# Nanobody Mutations at the Interface with Diazepam-Binding Inhibitor-Like 5

The target is Diazepam-binding inhibitor-like 5: MTLQVEFEQVAADVKKVKTRPVDQELLELYGLYKQATVGDNNTDKPGMLDMKGSAKWEAWNSRKGMSKDDAMTAYIALAKEVINKYGM

The starting nanobody, numbered sequentially along its chain: EVQLVESGGRLVRTGGSLRLSCAASGSISLINLMGWFRQAPGKEREVVALISTGSGETWHADFVKGRFTISRDNAKNTVYLQMNSLKPEDTAVYYCAARLLFRLDFYWGQGTQVTVSS

All structures and binding effects described here are predicted by computation, and none is measured.

## CDR3 and CDR2 around target M51 and M48

Problem: Binder F106, in CDR3, rests against target M51. What does F106L do?

Solution: It is predicted to stabilize the complex and becomes the baseline. Leucine keeps the contact, and binder L50 now also reaches target M51. The smaller side chain may let its neighbors settle around the methionine.

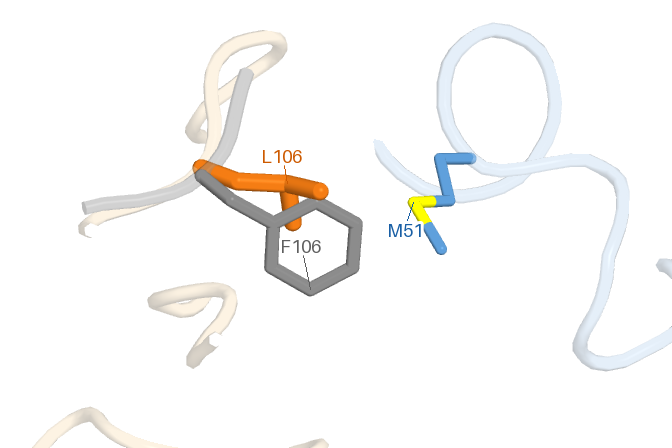
F106L beside target M51, with the old side chain gray, the new one orange and the target blue. In every panel, a dashed line is a polar contact in that particular model; a bond that most other predictions lack is treated as absent in the text.

Problem: Binder S52, in CDR2, only grazes target M48. How does S52G compare with the baseline?

Solution: It ranks about the same and is not kept. Glycine also grazes target M48, so the serine hydroxyl appears to contribute little.

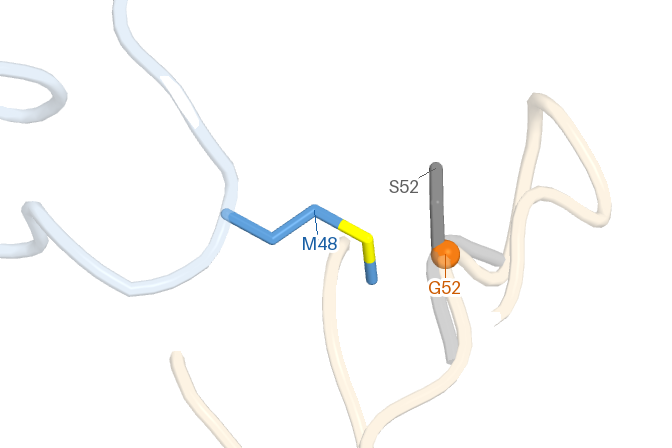
S52G near target M48.

## The target's helices and neighboring loop

Problem: Binder F102 lies against target E58, A59 and S62, and its backbone hydrogen-bonds to E58. What follows from F102T?

Solution: Predicted binding is weaker, so the baseline stays. Threonine instead meets target Q24, with a hydrogen bond between their backbones. Target D23 gains a salt bridge to binder R103 and a hydrogen bond to the backbone of binder L104, which leaves target K52 and A55. The new polar contacts apparently do not repay the lost packing.

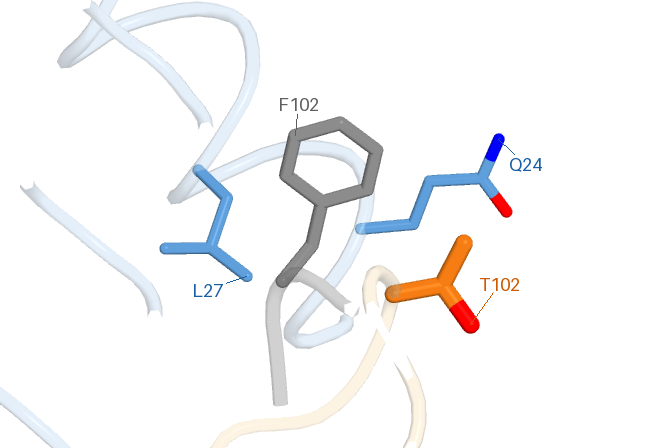
F102T with target Q24 and L27, the old binder overlaid on the new pose.

Problem: Binder I51 makes only marginal contact with target M48. Does I51L matter?

Solution: Predicted binding is essentially unchanged, and isoleucine stays. Leucine is just as peripheral, which probably makes the difference in branching unimportant.

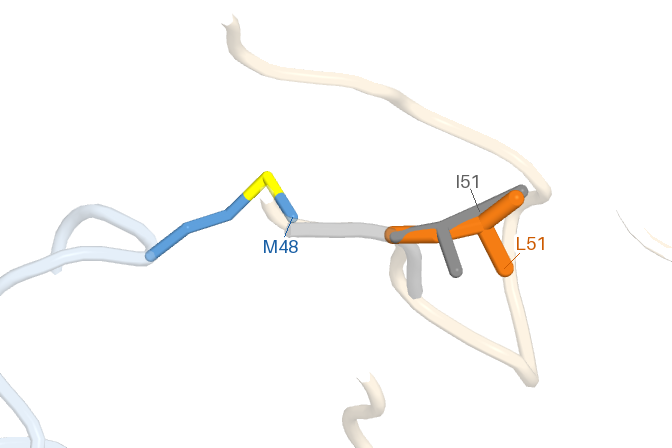
I51L near target M48.

Problem: Binder L104 nestles among target D23, L27, K52 and A55. How does L104D fare?

Solution: This mutant is expected to be a far weaker binder and is dropped. No reliable bound structure emerges, so its contacts are unknown. A short, charged side chain plausibly sacrifices nonpolar packing while repelling target D23.

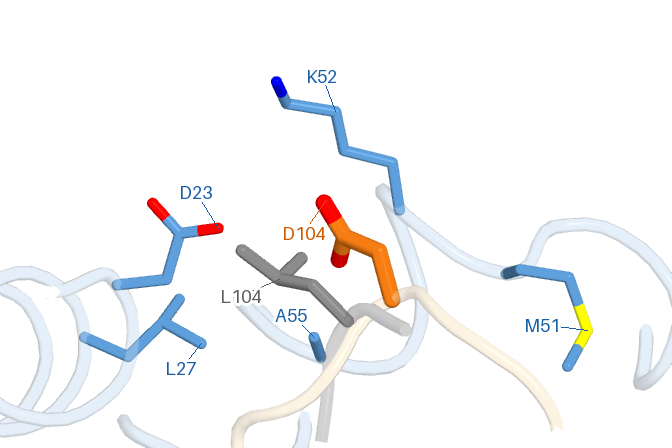
L104D with target D23, L27, M51, K52 and A55.

Problem: Binder S52 sits at the fringe of target M48. What is the effect of S52M?

Solution: The mutation is computed to be roughly neutral and is not adopted. Both the new methionine and binder W59 pack against target M48, suggesting that extra packing here is not enough to help.

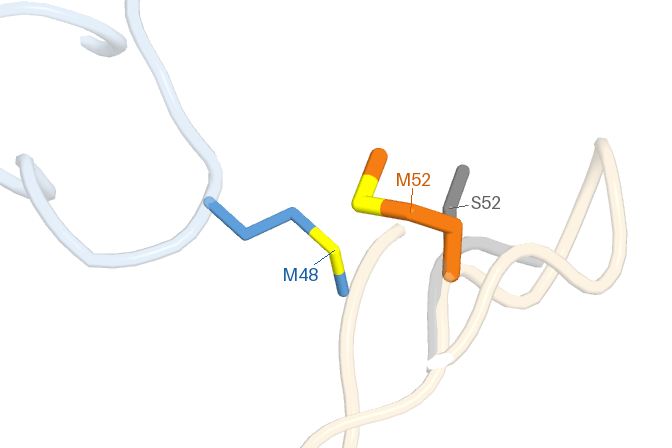
S52M beside target M48.

## CDR3 along the helical face

Problem: Binder F102 covers target E58, A59 and S62. What happens with F102L?

Solution: It ranks about level with the baseline, which stands. Leucine loses target S62 but still packs against E58 and A59 and keeps the backbone hydrogen bond to E58. A sizable hydrophobic group seems sufficient, even without a ring.

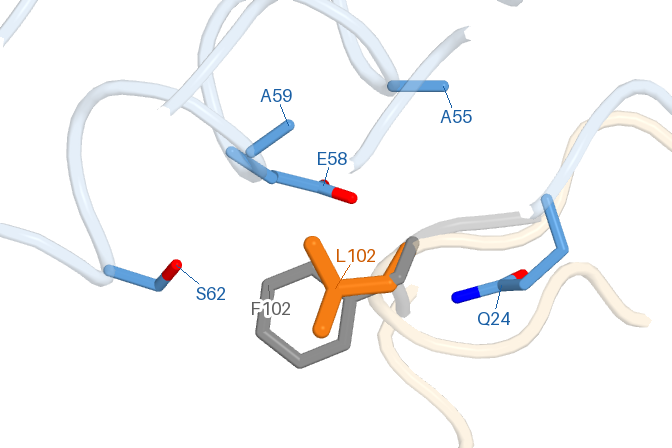
F102L with target Q24, A55, E58, A59 and S62.

Problem: Binder R103 lightly brushes target Q24 and A55. Where does R103Y rank?

Solution: It ranks lower, so arginine stays. Tyrosine packs against target Q24, and the contacts do not explain the decline.

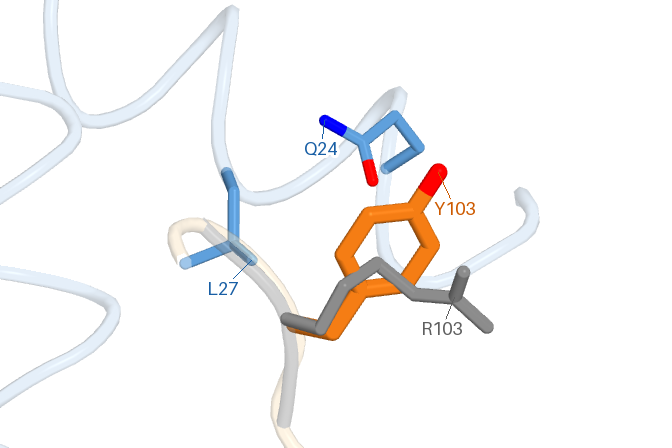
R103Y near target Q24 and L27.

Problem: Binder L101 leans on target E58. What does L101D do?

Solution: It is predicted to destabilize the complex and is set aside. Aspartate puts a negative charge near target E58. Repulsion and lost packing probably outweigh a new contact between binder W59 and target M48.

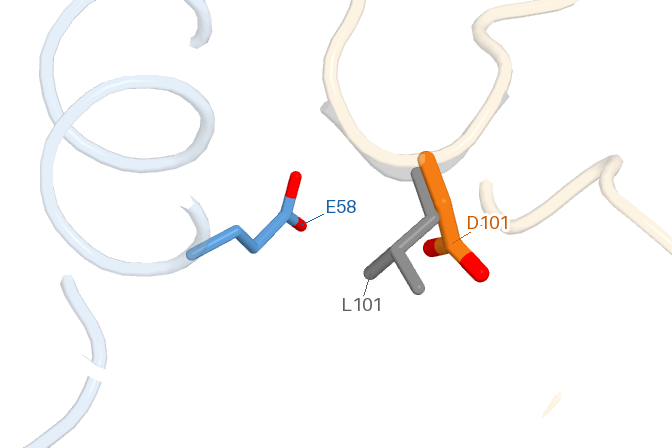
L101D beside target E58.

Problem: Binder R99 lies along target M51 and forms a salt bridge with target E58. How does R99L compare?

Solution: Predicted binding is far weaker, and the baseline holds. Leucine still touches target M51 but cannot form the salt bridge. Target E58 also loses its hydrogen bonds to binder N32 and the F102 backbone, and its packing with binder L101. Binder F102 gains contact with target Q24, and the binder's L104 backbone bonds to target D23. Arginine thus seems to organize a whole cluster of interactions.

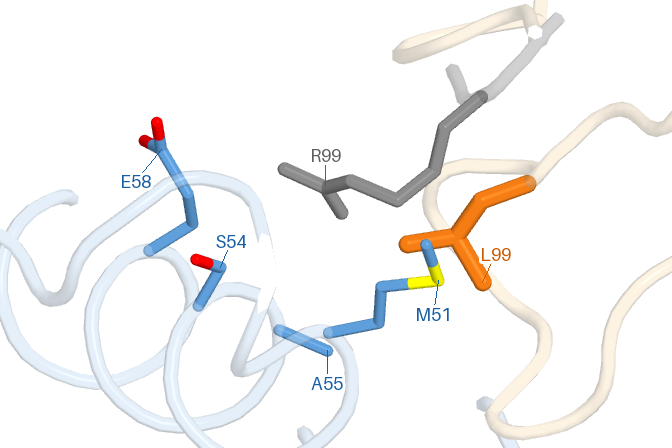
R99L with target M51, S54, A55 and E58.

## The target's K45–L49 loop and the patch around D23

Problem: Binder S52 has only a glancing contact with target M48. What comes of S52R?

Solution: The mutation is computed to be favorable and joins F106L in the baseline. Arginine hydrogen-bonds to the backbone of target P46 and packs against target M48. Binder W59 also gains that packing, while binder L50 loses target M51. Since methionine gives similar packing without benefit, the hydrogen bond is the likely advantage, despite the nearby positive charge of target K45.

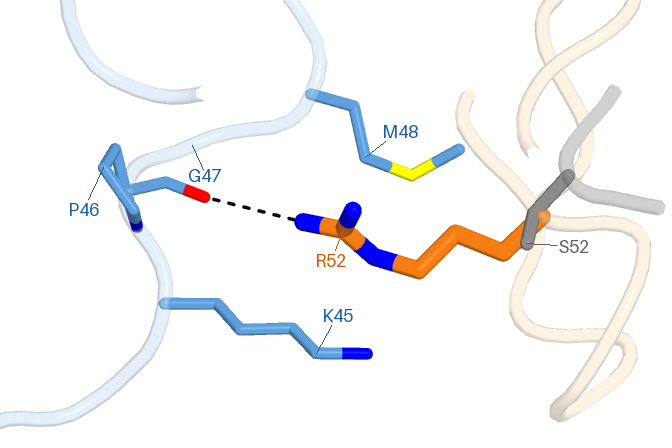
S52R with target K45, P46, G47 and M48.

Problem: Binder L104 contacts target D23, L27, K52 and A55. What is expected of L104E?

Solution: The mutant is expected to be a weaker binder and is not kept. Glutamate retains packing only with target K52 and brings its charge close to target D23. Its extra length may explain why the penalty is milder than with aspartate.

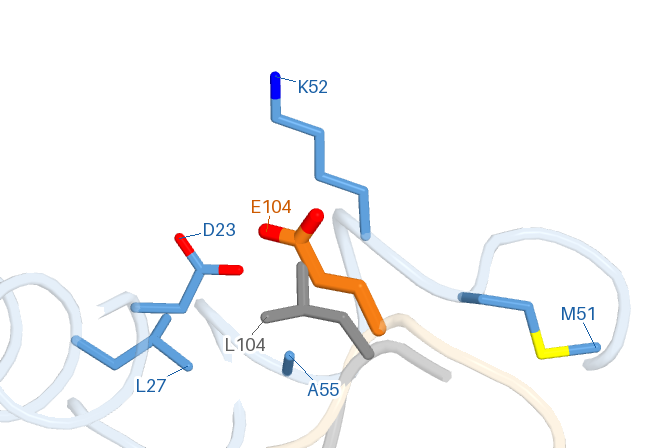
L104E with target D23, L27, M51, K52 and A55.

## CDR1 and CDR3

Problem: Binder I28, in CDR1, has no consistent contact with the target. Does I28T change the ranking?

Solution: It ranks about the same, and isoleucine stays. Threonine likewise finds no lasting partner, probably because this position lies outside the interface.

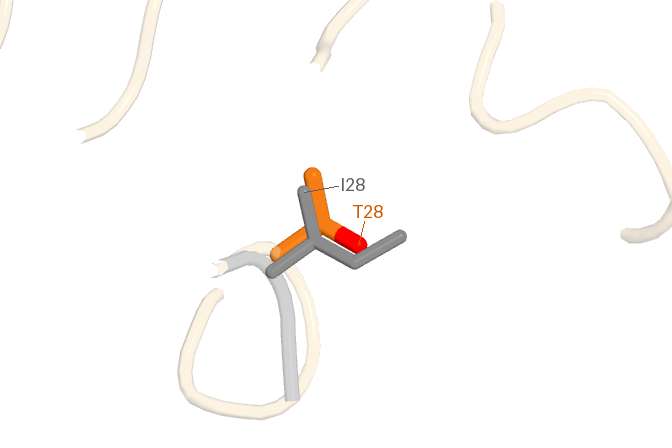
I28T, with no target residue close enough to draw.

Problem: With S52R in place, binder F102 covers target E58, A59 and S62, and its backbone hydrogen-bonds to target Q24 and E58. How does F102L fare in this setting?

Solution: Predicted binding again stays about the same, and phenylalanine remains. Leucine gives up target Q24 and S62 but preserves the contacts with E58 and A59, which appear to matter more.

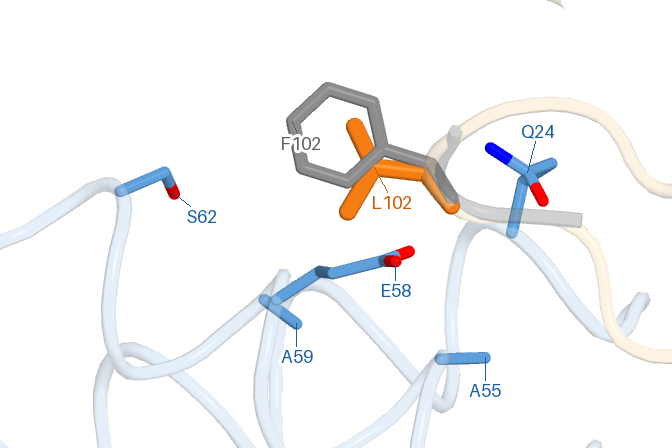
F102L with target Q24, A55, E58, A59 and S62.

Problem: Binder R99 spans target M51 and E58. What does R99F do?

Solution: It is computed to be strongly unfavorable and is discarded. The complex cannot be modelled with confidence. Phenylalanine has no charge to pair with target E58, a likely cause.

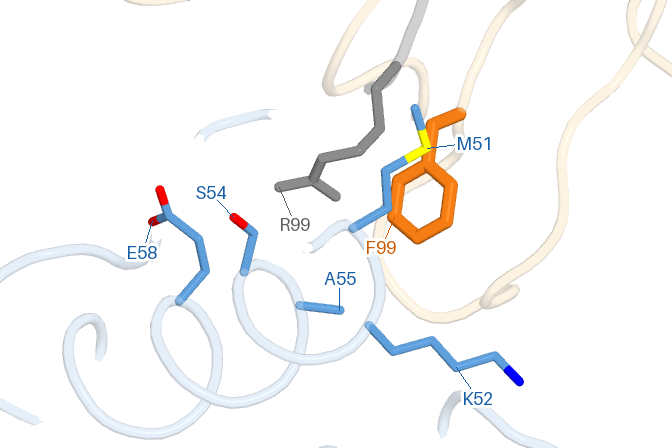
R99F with target M51, K52, S54, A55 and E58.

Problem: Binder R99 pairs with target E58 and touches target M51. What about R99H?

Solution: This mutant ranks far lower, so arginine stays. Histidine hydrogen-bonds to the backbone of target M51 and packs against target M51 and A55. However, target E58 loses the salt bridge and its contacts with binder N32 and F102. Binder L50 regains target M51, and binder D105 approaches the like-charged target D23. Short and mostly neutral, histidine probably cannot hold the cluster together.

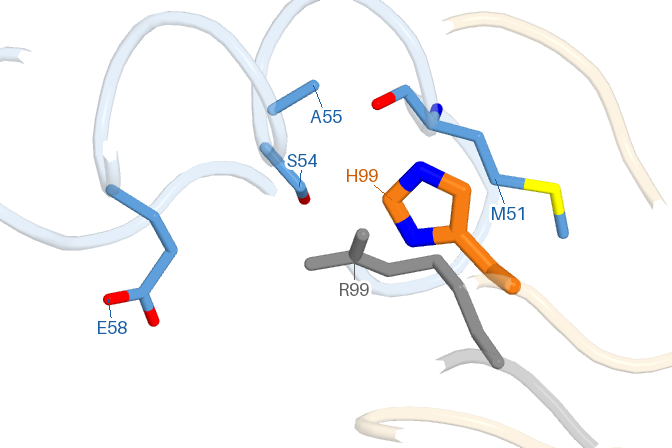
R99H with target M51, S54, A55 and E58.

Problem: The ring of binder F102 sits over target E58, A59 and S62. How does F102N compare?

Solution: It is predicted to destabilize the complex and is not adopted. Asparagine keeps the contacts with target E58 and hydrogen-bonds to the backbone of target A59, but loses packing with A59 and S62 and the bond to target Q24. Again binder L50 meets target M51, and binder D105 nears target D23. As with threonine, a small polar group seems a poor substitute for hydrophobic bulk.

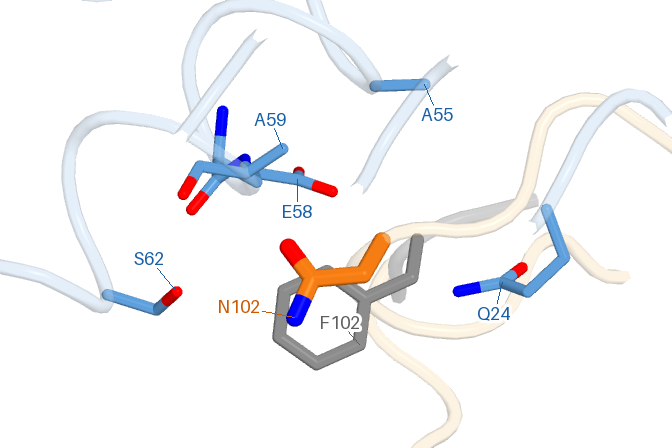
F102N with target Q24, A55, E58, A59 and S62.

Problem: Binder L104 fits between target D23, L27, K52 and A55. What results from L104M?

Solution: Predicted binding is stronger, and the mutant becomes the baseline. Methionine packs against target D23, L27 and K52 but no longer A55, and binder R52 is no longer close to target K45. A flexible, uncharged chain may allow a more relaxed fit, though the contacts do not settle the cause.

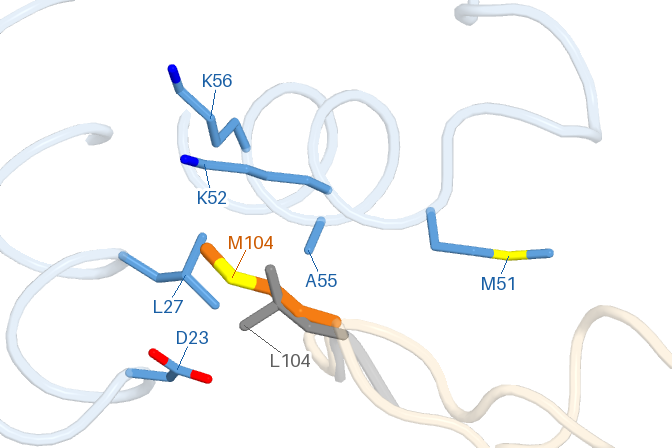
L104M with target D23, L27, M51, K52, A55 and K56.

## The whole interface

The best design carries S52R+L104M+F106L. It ranks far higher than the start, and its interface is predicted with confidence.

Its sequence is: EVQLVESGGRLVRTGGSLRLSCAASGSISLINLMGWFRQAPGKEREVVALIRTGSGETWHADFVKGRFTISRDNAKNTVYLQMNSLKPEDTAVYYCAARLLFRMDLYWGQGTQVTVSS

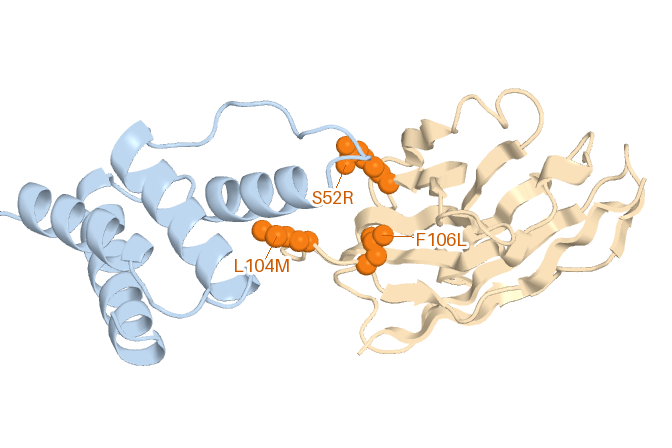
The final complex, with the target pale blue, the binder pale orange and the side chains changed by S52R+L104M+F106L as orange spheres.

The predictions favor a binder built around target E58, with a salt bridge from binder R99, hydrogen bonds from N32 and the F102 backbone, and packing from L101. They favor hydrophobic side chains along CDR3: phenylalanine or leucine at 102, methionine over leucine at 104, and leucine over phenylalanine at 106. Binder L33, V47, L50, E57 and W59 cover target M48 and L49, and arginine at binder position 52 reaches the backbone of the same loop.

The predictions disfavor replacing binder R99, placing acids at 101 or 104 near the target's own acids, and using small polar residues at 102 or tyrosine at 103. The mutations tried at binder positions 28 and 51 make little computed difference.